# Substitutions in a nanobody designed against thiamine diphosphokinase

The target is thiamine diphosphokinase from Rhodobacterales: MNAEIVHCEGGVTLLGGGIAAPADVANSLTIAPVLVAADGGADRALALGLMPAAVIGDMDSLSAAGRAALAGRLHPVAEQDSTDFGKCLRLVAARFYLCLGFTGLRLDHTLAALTELTTRPGQIVILIAEDEVIFRAPPRLALDLPLGTRLSLHPMGPASGRSTGLRWPIDGLAFAPESRTGTSNAVTGPVTLEIDGPMLVLLPKDQLSPVLHALLPPDVRGE

Our starting binder is a nanobody: EVQLLESGGGLVQPGGSLRLSCAASGFTFSSYLMSWVRQAPGKGPEWVSGIAAFMGFKYYADSVKGRFTISRDNSKNTLYLQMNSLRAEDTAVYYCARVQPGLPPDEVDYRGQGTLVTVSS

A model of the two together, with the target as the first chain:
């Protein structure tokens, strides 16, 4: 099935059943105002006093009260070969995605969410975890971050690149999940990254606004 | 009590311009996506434009793209709509509207009294 369930010309907040602080959800909605819940994330949305525009998944985790409150917004997807997070990314058309509640509990679910970040060229997907924001590095990235900010790189496959503005340059290093997995780095000036391969960038959660500025084209920002 | 007060409507010739304003009170304006909805005589409501609370992401119906510009000033609790290159089919009552958090820009929960825009040659 290829029909979009939600079509948004701006940002979407995706909410799952994992760890998501209420303040982070509220902040995400000020930025990406359309809420889509993945399965059990729907009960969380309702407990926060929020109405998701759509709920996507197999509905196994949704309470009877949630089903009643959200009648008309439920979109069961019978397909078994992808995660609820992956289903949301496929079935929701948006200019960017802020994703909460996909990390923190089961490690296998966290690993799957990280994998989804690396498999979708052309989508701007930002995972908001407890303490960090996480995204796949585009081939070229420029970030304006406070000096001393922790910046971590983590390869999800063979990756290499060049950098400026980091304490430990990455030039000439070969990264891979089974060998050089990357380490925490620190900002020493304006950051540029040129990356070949699937590399995740991890930054402190309070750097979400600079990340959005770096990743989003001007027309998405209303410029 | 939520209040949305539109102003700036009037009579204008085709090709002309108008700027609508909406003064908001009774809620935390800076936390809500805001929209403009219009209703032409004898027609149902039509969503026109929306703007996100933070970073100002903007949304437009296809019928107004390139002609209308939405903006907001959170320090003044005010929503704006700049309407250029007006056409007869833009004639409608224009409503300032608030969107319930989580819902798409066209699913509004409160709207104002409206301001009439008439485009006539």
């Amino acid at each position: 099935m290829n029909a979009e369930i939600v079509h948004c010309e701006g940002g979407v907040t995706l909410l799952g059943g994992g760890i998501a602080a209420p303040a982070d959800v509220a902040n995400s909605l000020t930025i990406a105002p359309v809420l889509v819940a993945a399965d059990g994330g729907a009960d969380r949305a309702l407990a926060l006093g929020l109405m998701p525009a759509a709920v996507i998944g197999d509905m196994d985790s949704l309470s009877a009260a949630g089903r009643a409150a959200l009648a008309g917004r439920l979109h069961p997807v019978a397909e078994q070969d992808s995660t609820d997070f992956g289903k949301c990314l496929r079935l929701v058309a948006a200019r960017f995605y802020l994703c909460l509640g996909f990390t923190g509990l089961r490690l296998d679910h966290t690993l799957a969410a990280l994998t989804e970040l690396t498999t979708r060229p052309g989508q701007i997907v930002i995972l908001i975890a407890e303490d960090e924001v996480i995204f796949r590095a585009p081939p070229r990235l420029a970030l304006d971050l406070p000096l001393g900010t922790r910046l971590s790189l983590h390869p999800m496959g063979p990756a290499s690149g060049r950098s400026t503005g980091l304490r430990w340059p990455i030039d000439g290093l070969a990264f891979a999940p089974e060998s050089r997995t990357g380490t925490s780095n620190a900002v020493t000036g304006p950051v540029t990254l040129e990356i070949d391969g699937p590399m995740l960038v991890l930054l402190p959660k309070d750097q979400l606004s600079p990340v959005l500025h770096a990743l989003l084209p001007p027309d998405v920002r209303g410029e | 009590e939520v209040q949305l007060l539109e102003s700036g409507g009037g009579l204008v010739q085709p090709g002309g311009s108008l700027r609508l304003s909406c003064a908001a009170s009774g809620f935390t304006f800076s936390s809500y996506l805001m929209s403009w909805v219009r209703q032409a005589p004898g027609k149902g409501p039509e969503w026109v434009s929306g703007i996100a609370a933070f970073m100002g992401f903007k949304y437009y119906a296809d019928s107004v793209k390139g002609r209308f510009t939405i903006s907001r000033d959170n320090s003044k609790n005010t929503l704006y709509l700049q309407m250029n290159s007006l056409r007869a089919e833009d004639t409608a009552v224009y409503y300032c509207a608030r969107v319930q958090p989580g819902l798409p820009p066209d699913e509004v929960d409160y709207r104002g009294q409206g301001t009439l825009v008439t485009v006539s040659s």

Let's look at the site, numbering each chain sequentially rather than by an antibody scheme. The binder's CDR2 lies against the target's Thr30 and a hydrophobic patch that includes Ile31, Phe96, Leu212 and Leu216. CDR3 meets the target around Pro33, Leu35 and Met51.

All the structures are computed, and so is every verdict on whether a substitution strengthens binding, weakens it or leaves it alone; nothing is measured.

## 1. F57L

We begin in CDR2 with F57L, and predicted binding is much weaker. The binder's Phe57 rests against the target's Ile31, Phe96, Leu216, Val220 and Arg221. With leucine, the nanobody cannot be placed reliably. A smaller side chain probably cannot span that broad surface, so we keep phenylalanine.

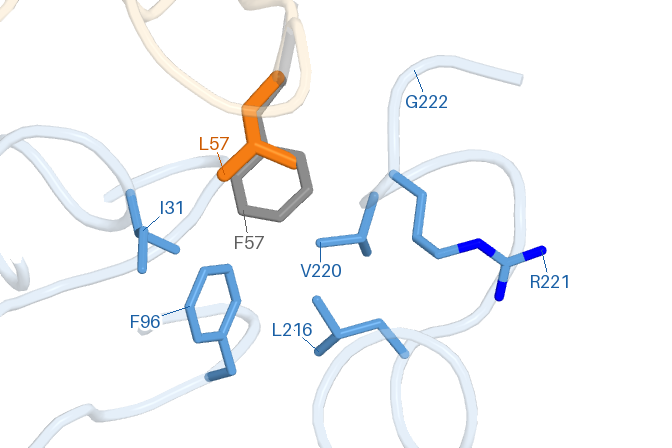
F57L, with the old side chain in gray, the new one in orange, and target residues including Ile31, Phe96 and Leu216 in blue. Here and below, any dashes link polar atoms that lie close in one sampled model; the discussion ignores those that don't recur across predictions.

## 2. L103P

In CDR3, L103P brings a large predicted loss. The binder's Leu103 touches the target's Met51, while the proline design has no dependable arrangement. Proline shortens the hydrophobic reach and constrains the backbone, and either could be responsible.

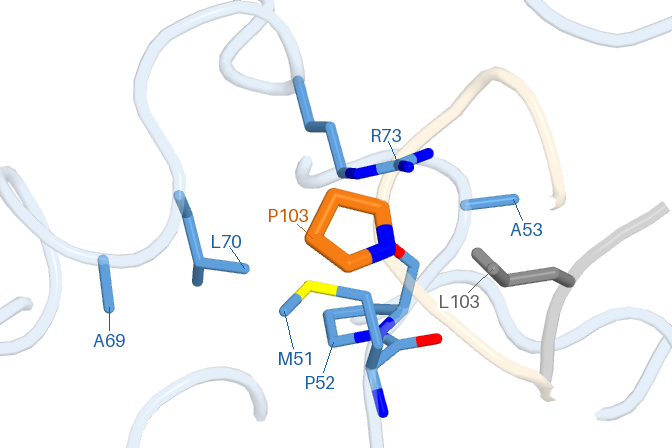
L103P laid onto the earlier design's pose, with target Met51, Ala53 and Arg73.

## 3. K58Y

With K58Y, predicted affinity falls. The binder's Lys58 lies against Gly222, near the end of the target chain. A rigid ring may fit there less easily than flexible lysine, though the new complex is too uncertain to tell.

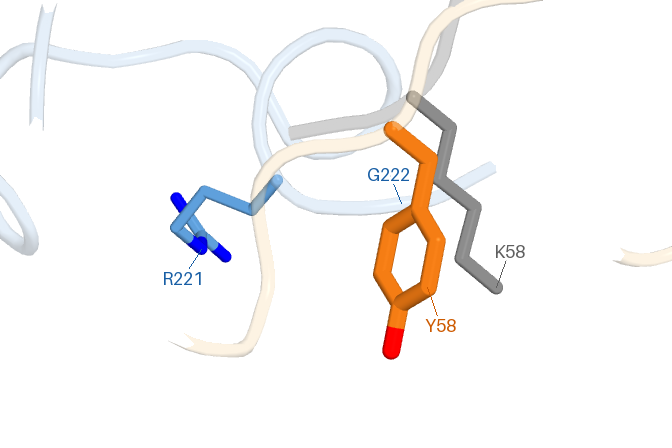
K58Y beside target Arg221 and Gly222.

## 4. P105L

The P105L design is expected to be a far weaker binder. Pro105 in CDR3 only grazes the target's Val34, and the variant has no settled placement, so contacts do not explain this. Perhaps proline holds the loop in shape.

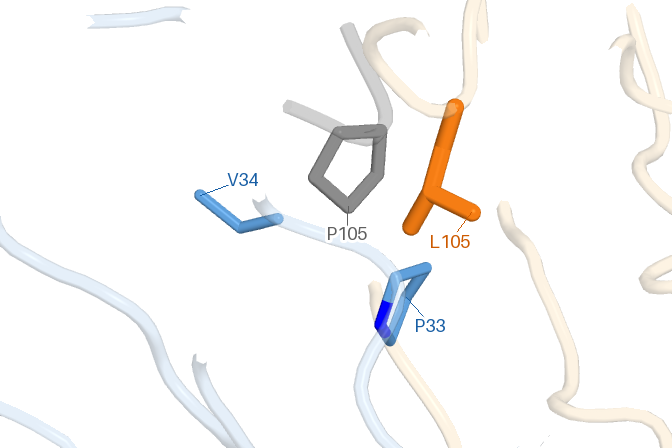
P105L near target Pro33 and Val34.

## 5. Y59H

Next comes Y59H, and predicted affinity falls sharply. Tyr59 in CDR2 covers Glu9 and Gly10 on a target loop. Histidine leaves the binding mode unresolved, possibly because its smaller, more polar ring covers that backbone poorly.

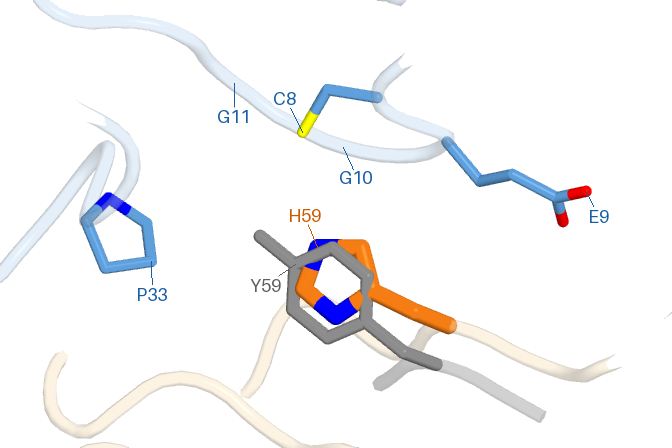
Y59H with target Glu9, Gly10 and Pro33.

## 6. F54L

F54L leaves predicted binding essentially unchanged. Either residue at this CDR2 position touches the target's Thr30 and Ile31 and makes a backbone hydrogen bond to Thr30. The aromatic ring therefore seems dispensable. The start remains the best design so far.

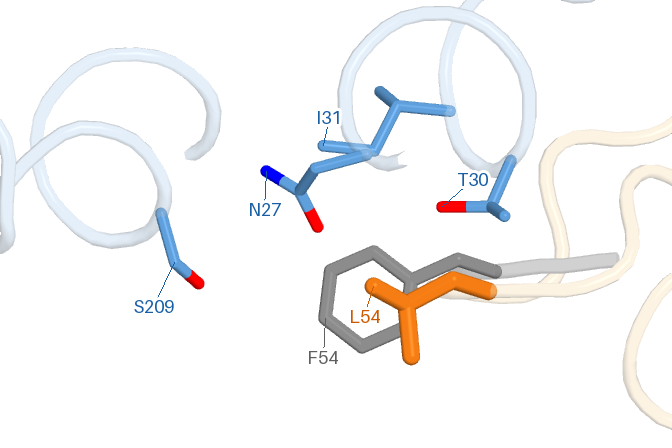
F54L beside target Thr30 and Ile31.

## 7. A53N

For A53N, predicted binding is weaker. The binder's Ala53, in CDR2, sets its methyl group against the target's Thr30. Asparagine gives no trustworthy complex, and we can only suspect that its amide needs more room than the helix allows.

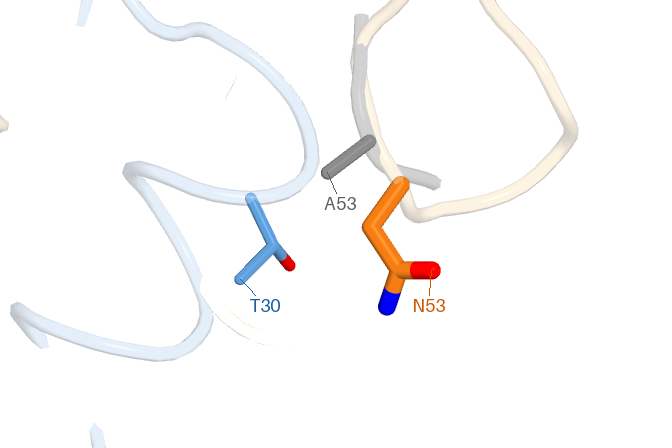
A53N on the binder, next to target Thr30.

## 8. P101I

P101I brings a large predicted gain. Pro101 in CDR3 hardly reaches the target's Leu50 and Met51, whereas isoleucine nestles against Leu29 and Leu50. The binder's Leu103 also picks up the target's Ala53. A branched hydrocarbon suits those leucines, and releasing proline's backbone constraint may help the loop settle. We carry this forward as the best design so far.

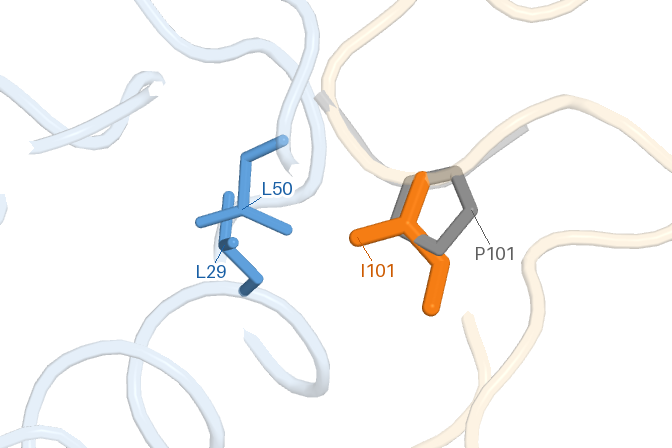
P101I with target Leu29 and Leu50.

## 9. F54S

On that background we make F54S, and predicted affinity rises. Serine preserves the backbone hydrogen bond to the target's Thr30 and the contacts with Thr30 and Ile31, while the binder's Met55 now reaches Ile31 too. Leucine made no difference earlier, so a much smaller, polar residue may be what lets CDR2 adjust, although the backgrounds differ. We keep Ser54 alongside Ile101.

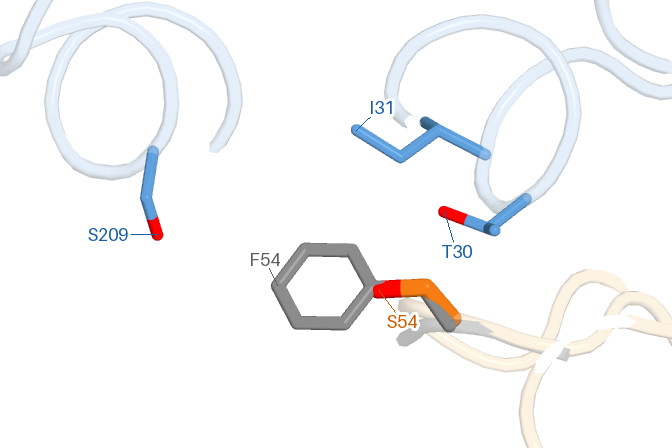
F54S with target Thr30, Ile31 and Ser209.

## 10. L103G

With L103G, predicted binding is far weaker. The binder's Leu103 now touches both Met51 and Ala53 of the target, and without it no clear docking emerges. Glycine removes the side chain and loosens the backbone, plausibly costing both packing and loop order.

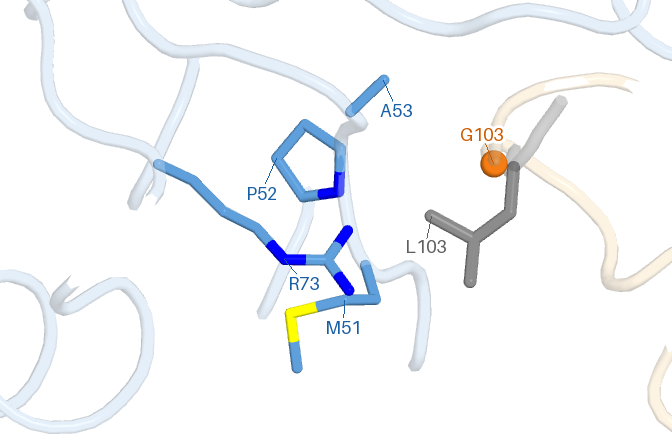
L103G near target Met51, Pro52 and Ala53.

## 11. L103I

Under L103I, predicted affinity falls steeply. Leucine's contacts with the target's Met51 and Ala53 give way to an uncertain interface. Isoleucine is the same size but branches closer to the backbone. Taken with proline and glycine, it suggests that this position depends on leucine's particular shape.

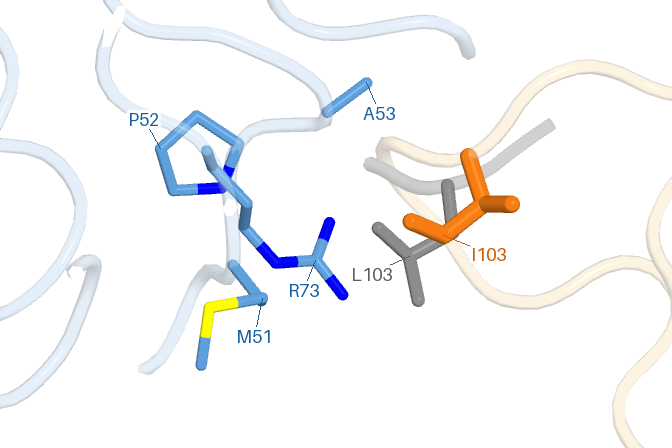
L103I near target Met51, Pro52 and Ala53.

## 12. G102Y

G102Y gives a large predicted loss. Gly102 in CDR3 hydrogen-bonds to the target's Leu35, backbone to backbone. Such a close approach probably leaves no space for tyrosine, though the variant cannot be positioned well enough to show it.

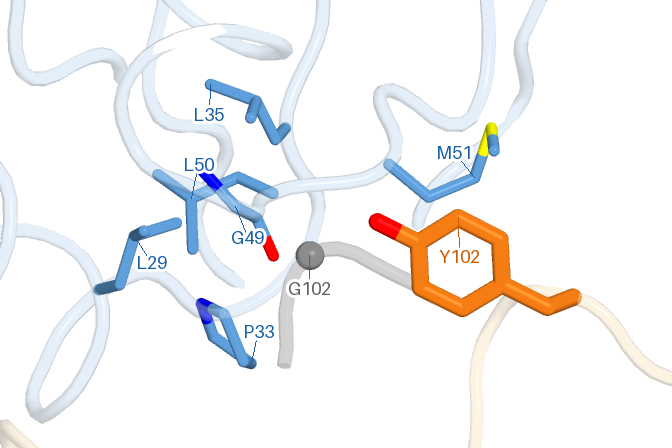
G102Y laid onto the earlier design's pose, with target Leu29, Pro33 and Leu35.

## 13. G56F

Back in CDR2, the G56F design is expected to be a stronger binder. Gly56 merely brushes the target's Arg221 and Gly222. Phenylalanine reaches the target's Ile31, Phe96, Leu212, His213, Leu216 and Arg221, a largely hydrophobic setting well suited to a ring.

Notice that other contacts shift. The binder's Met55 lets go of target Ile31, Leu212 and His213, so the ring appears to take over its role. Binder Tyr59 gains contact with target Pro33, and the target's Met51 both touches binder Gln100 and forms a backbone hydrogen bond with binder Ile101. We add Phe56 to the best design so far.

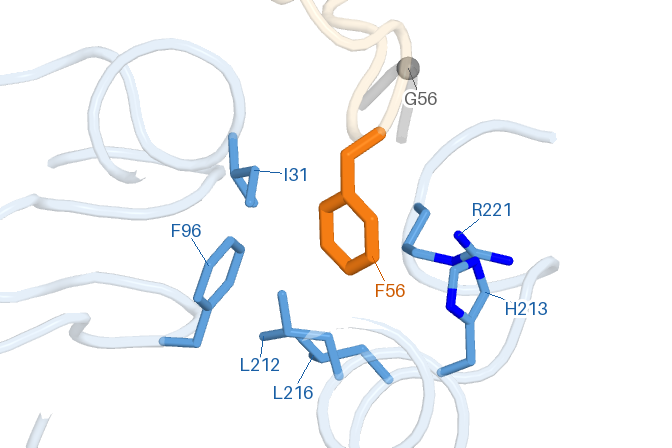
G56F among target Ile31, Phe96, Leu212, His213, Leu216 and Arg221.

## 14. A53K

With A53K, predicted binding is much weaker. The binder's Ala53 now has a backbone hydrogen bond to the target's Thr30 as well as resting on it. Lysine yields no reliable complex. As with asparagine, crowding is a likely cause, here perhaps compounded by charge.

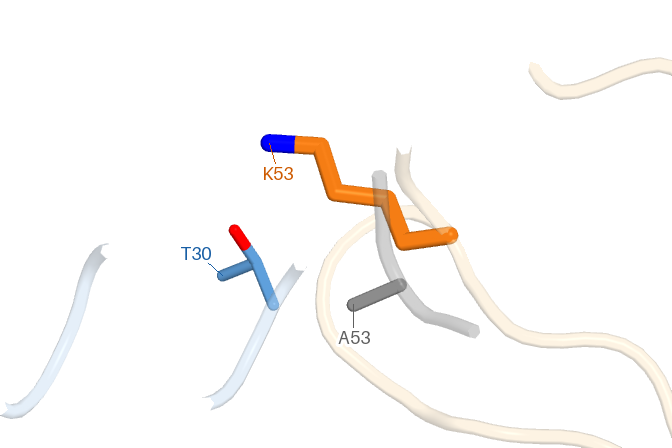
A53K on the binder, next to target Thr30.

## 15. E107Y

Predicted affinity holds about steady with E107Y. Glu107 in CDR3 forms a salt bridge with the target's Arg73, while tyrosine finds no lasting partner. Elsewhere, binder Lys58 and Pro104 gain target Gly222 and Val34, respectively, as binder Tyr59, Gln100 and Ile101 lose target Pro33, Met51 and Leu29. The salt bridge seems either modest in value or offset by this reshuffling. We stay with glutamate.

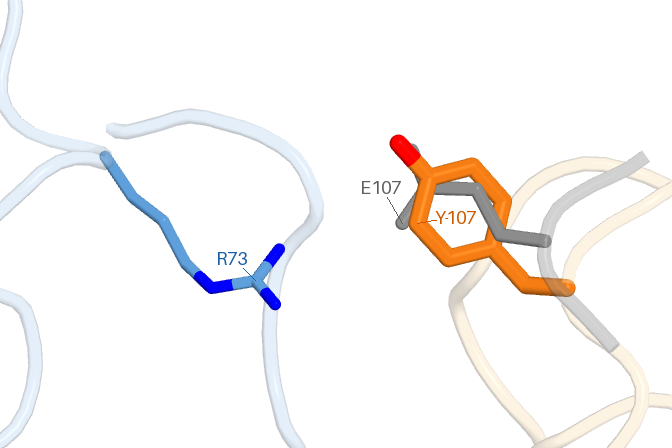
E107Y with target Arg73.

## 16. F56W

F56W produces a predicted loss. Tryptophan retains the target's Ile31, Leu212, His213 and Arg221, and adds Ser209 and a backbone hydrogen bond to Gly222. But it gives up the target's Phe96 and Leu216, which suggests that fitting the hydrophobic patch matters more than the added bond. Phenylalanine stays.

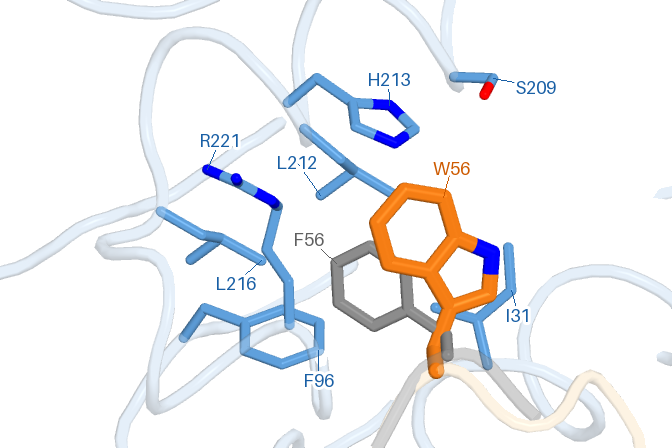
F56W with target Ile31, Phe96, Ser209, Leu212 and Leu216.

## What this target wants

The best design overall is F54S/G56F/P101I, with much stronger predicted binding than the start: EVQLLESGGGLVQPGGSLRLSCAASGFTFSSYLMSWVRQAPGKGPEWVSGIAASMFFKYYADSVKGRFTISRDNSKNTLYLQMNSLRAEDTAVYYCARVQIGLPPDEVDYRGQGTLVTVSS

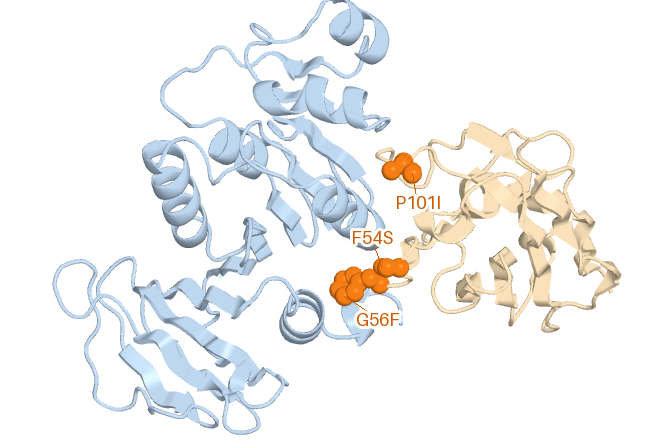
The whole final complex, with the target in pale blue, the binder in pale orange and the side chains that differ from the start as orange spheres.

In CDR2, the predictions favor small residues followed by aromatic ones. The binder's Ala53 and Ser54 sit close to the target's Thr30 and hydrogen-bond to its backbone. Binder Phe56 occupies the hydrophobic patch, Phe57 lies beside it against target residues including Arg95, Phe96 and Val220, and binder Tyr59 covers target Gly10 and Pro33. Between these rings, Lys58 bonds through its backbone to the target's Arg221.

In CDR3, they favor aliphatic side chains of particular shapes: Ile101 against the target's Leu29 and Leu50, and Leu103 against its Met51 and Ala53. They also favor keeping the binder's Gly102, which bonds to target Leu35, and its Pro105, while the charge at position 107 looks negotiable.

The predictions argue against enlarging binder positions 53 or 102, shrinking the side chains at 57 or 59, reshaping Leu103, and placing tyrosine at 58 or tryptophan at 56. They favor hydrophobic bulk where it fits the target's surface, and small residues where the backbones meet most closely.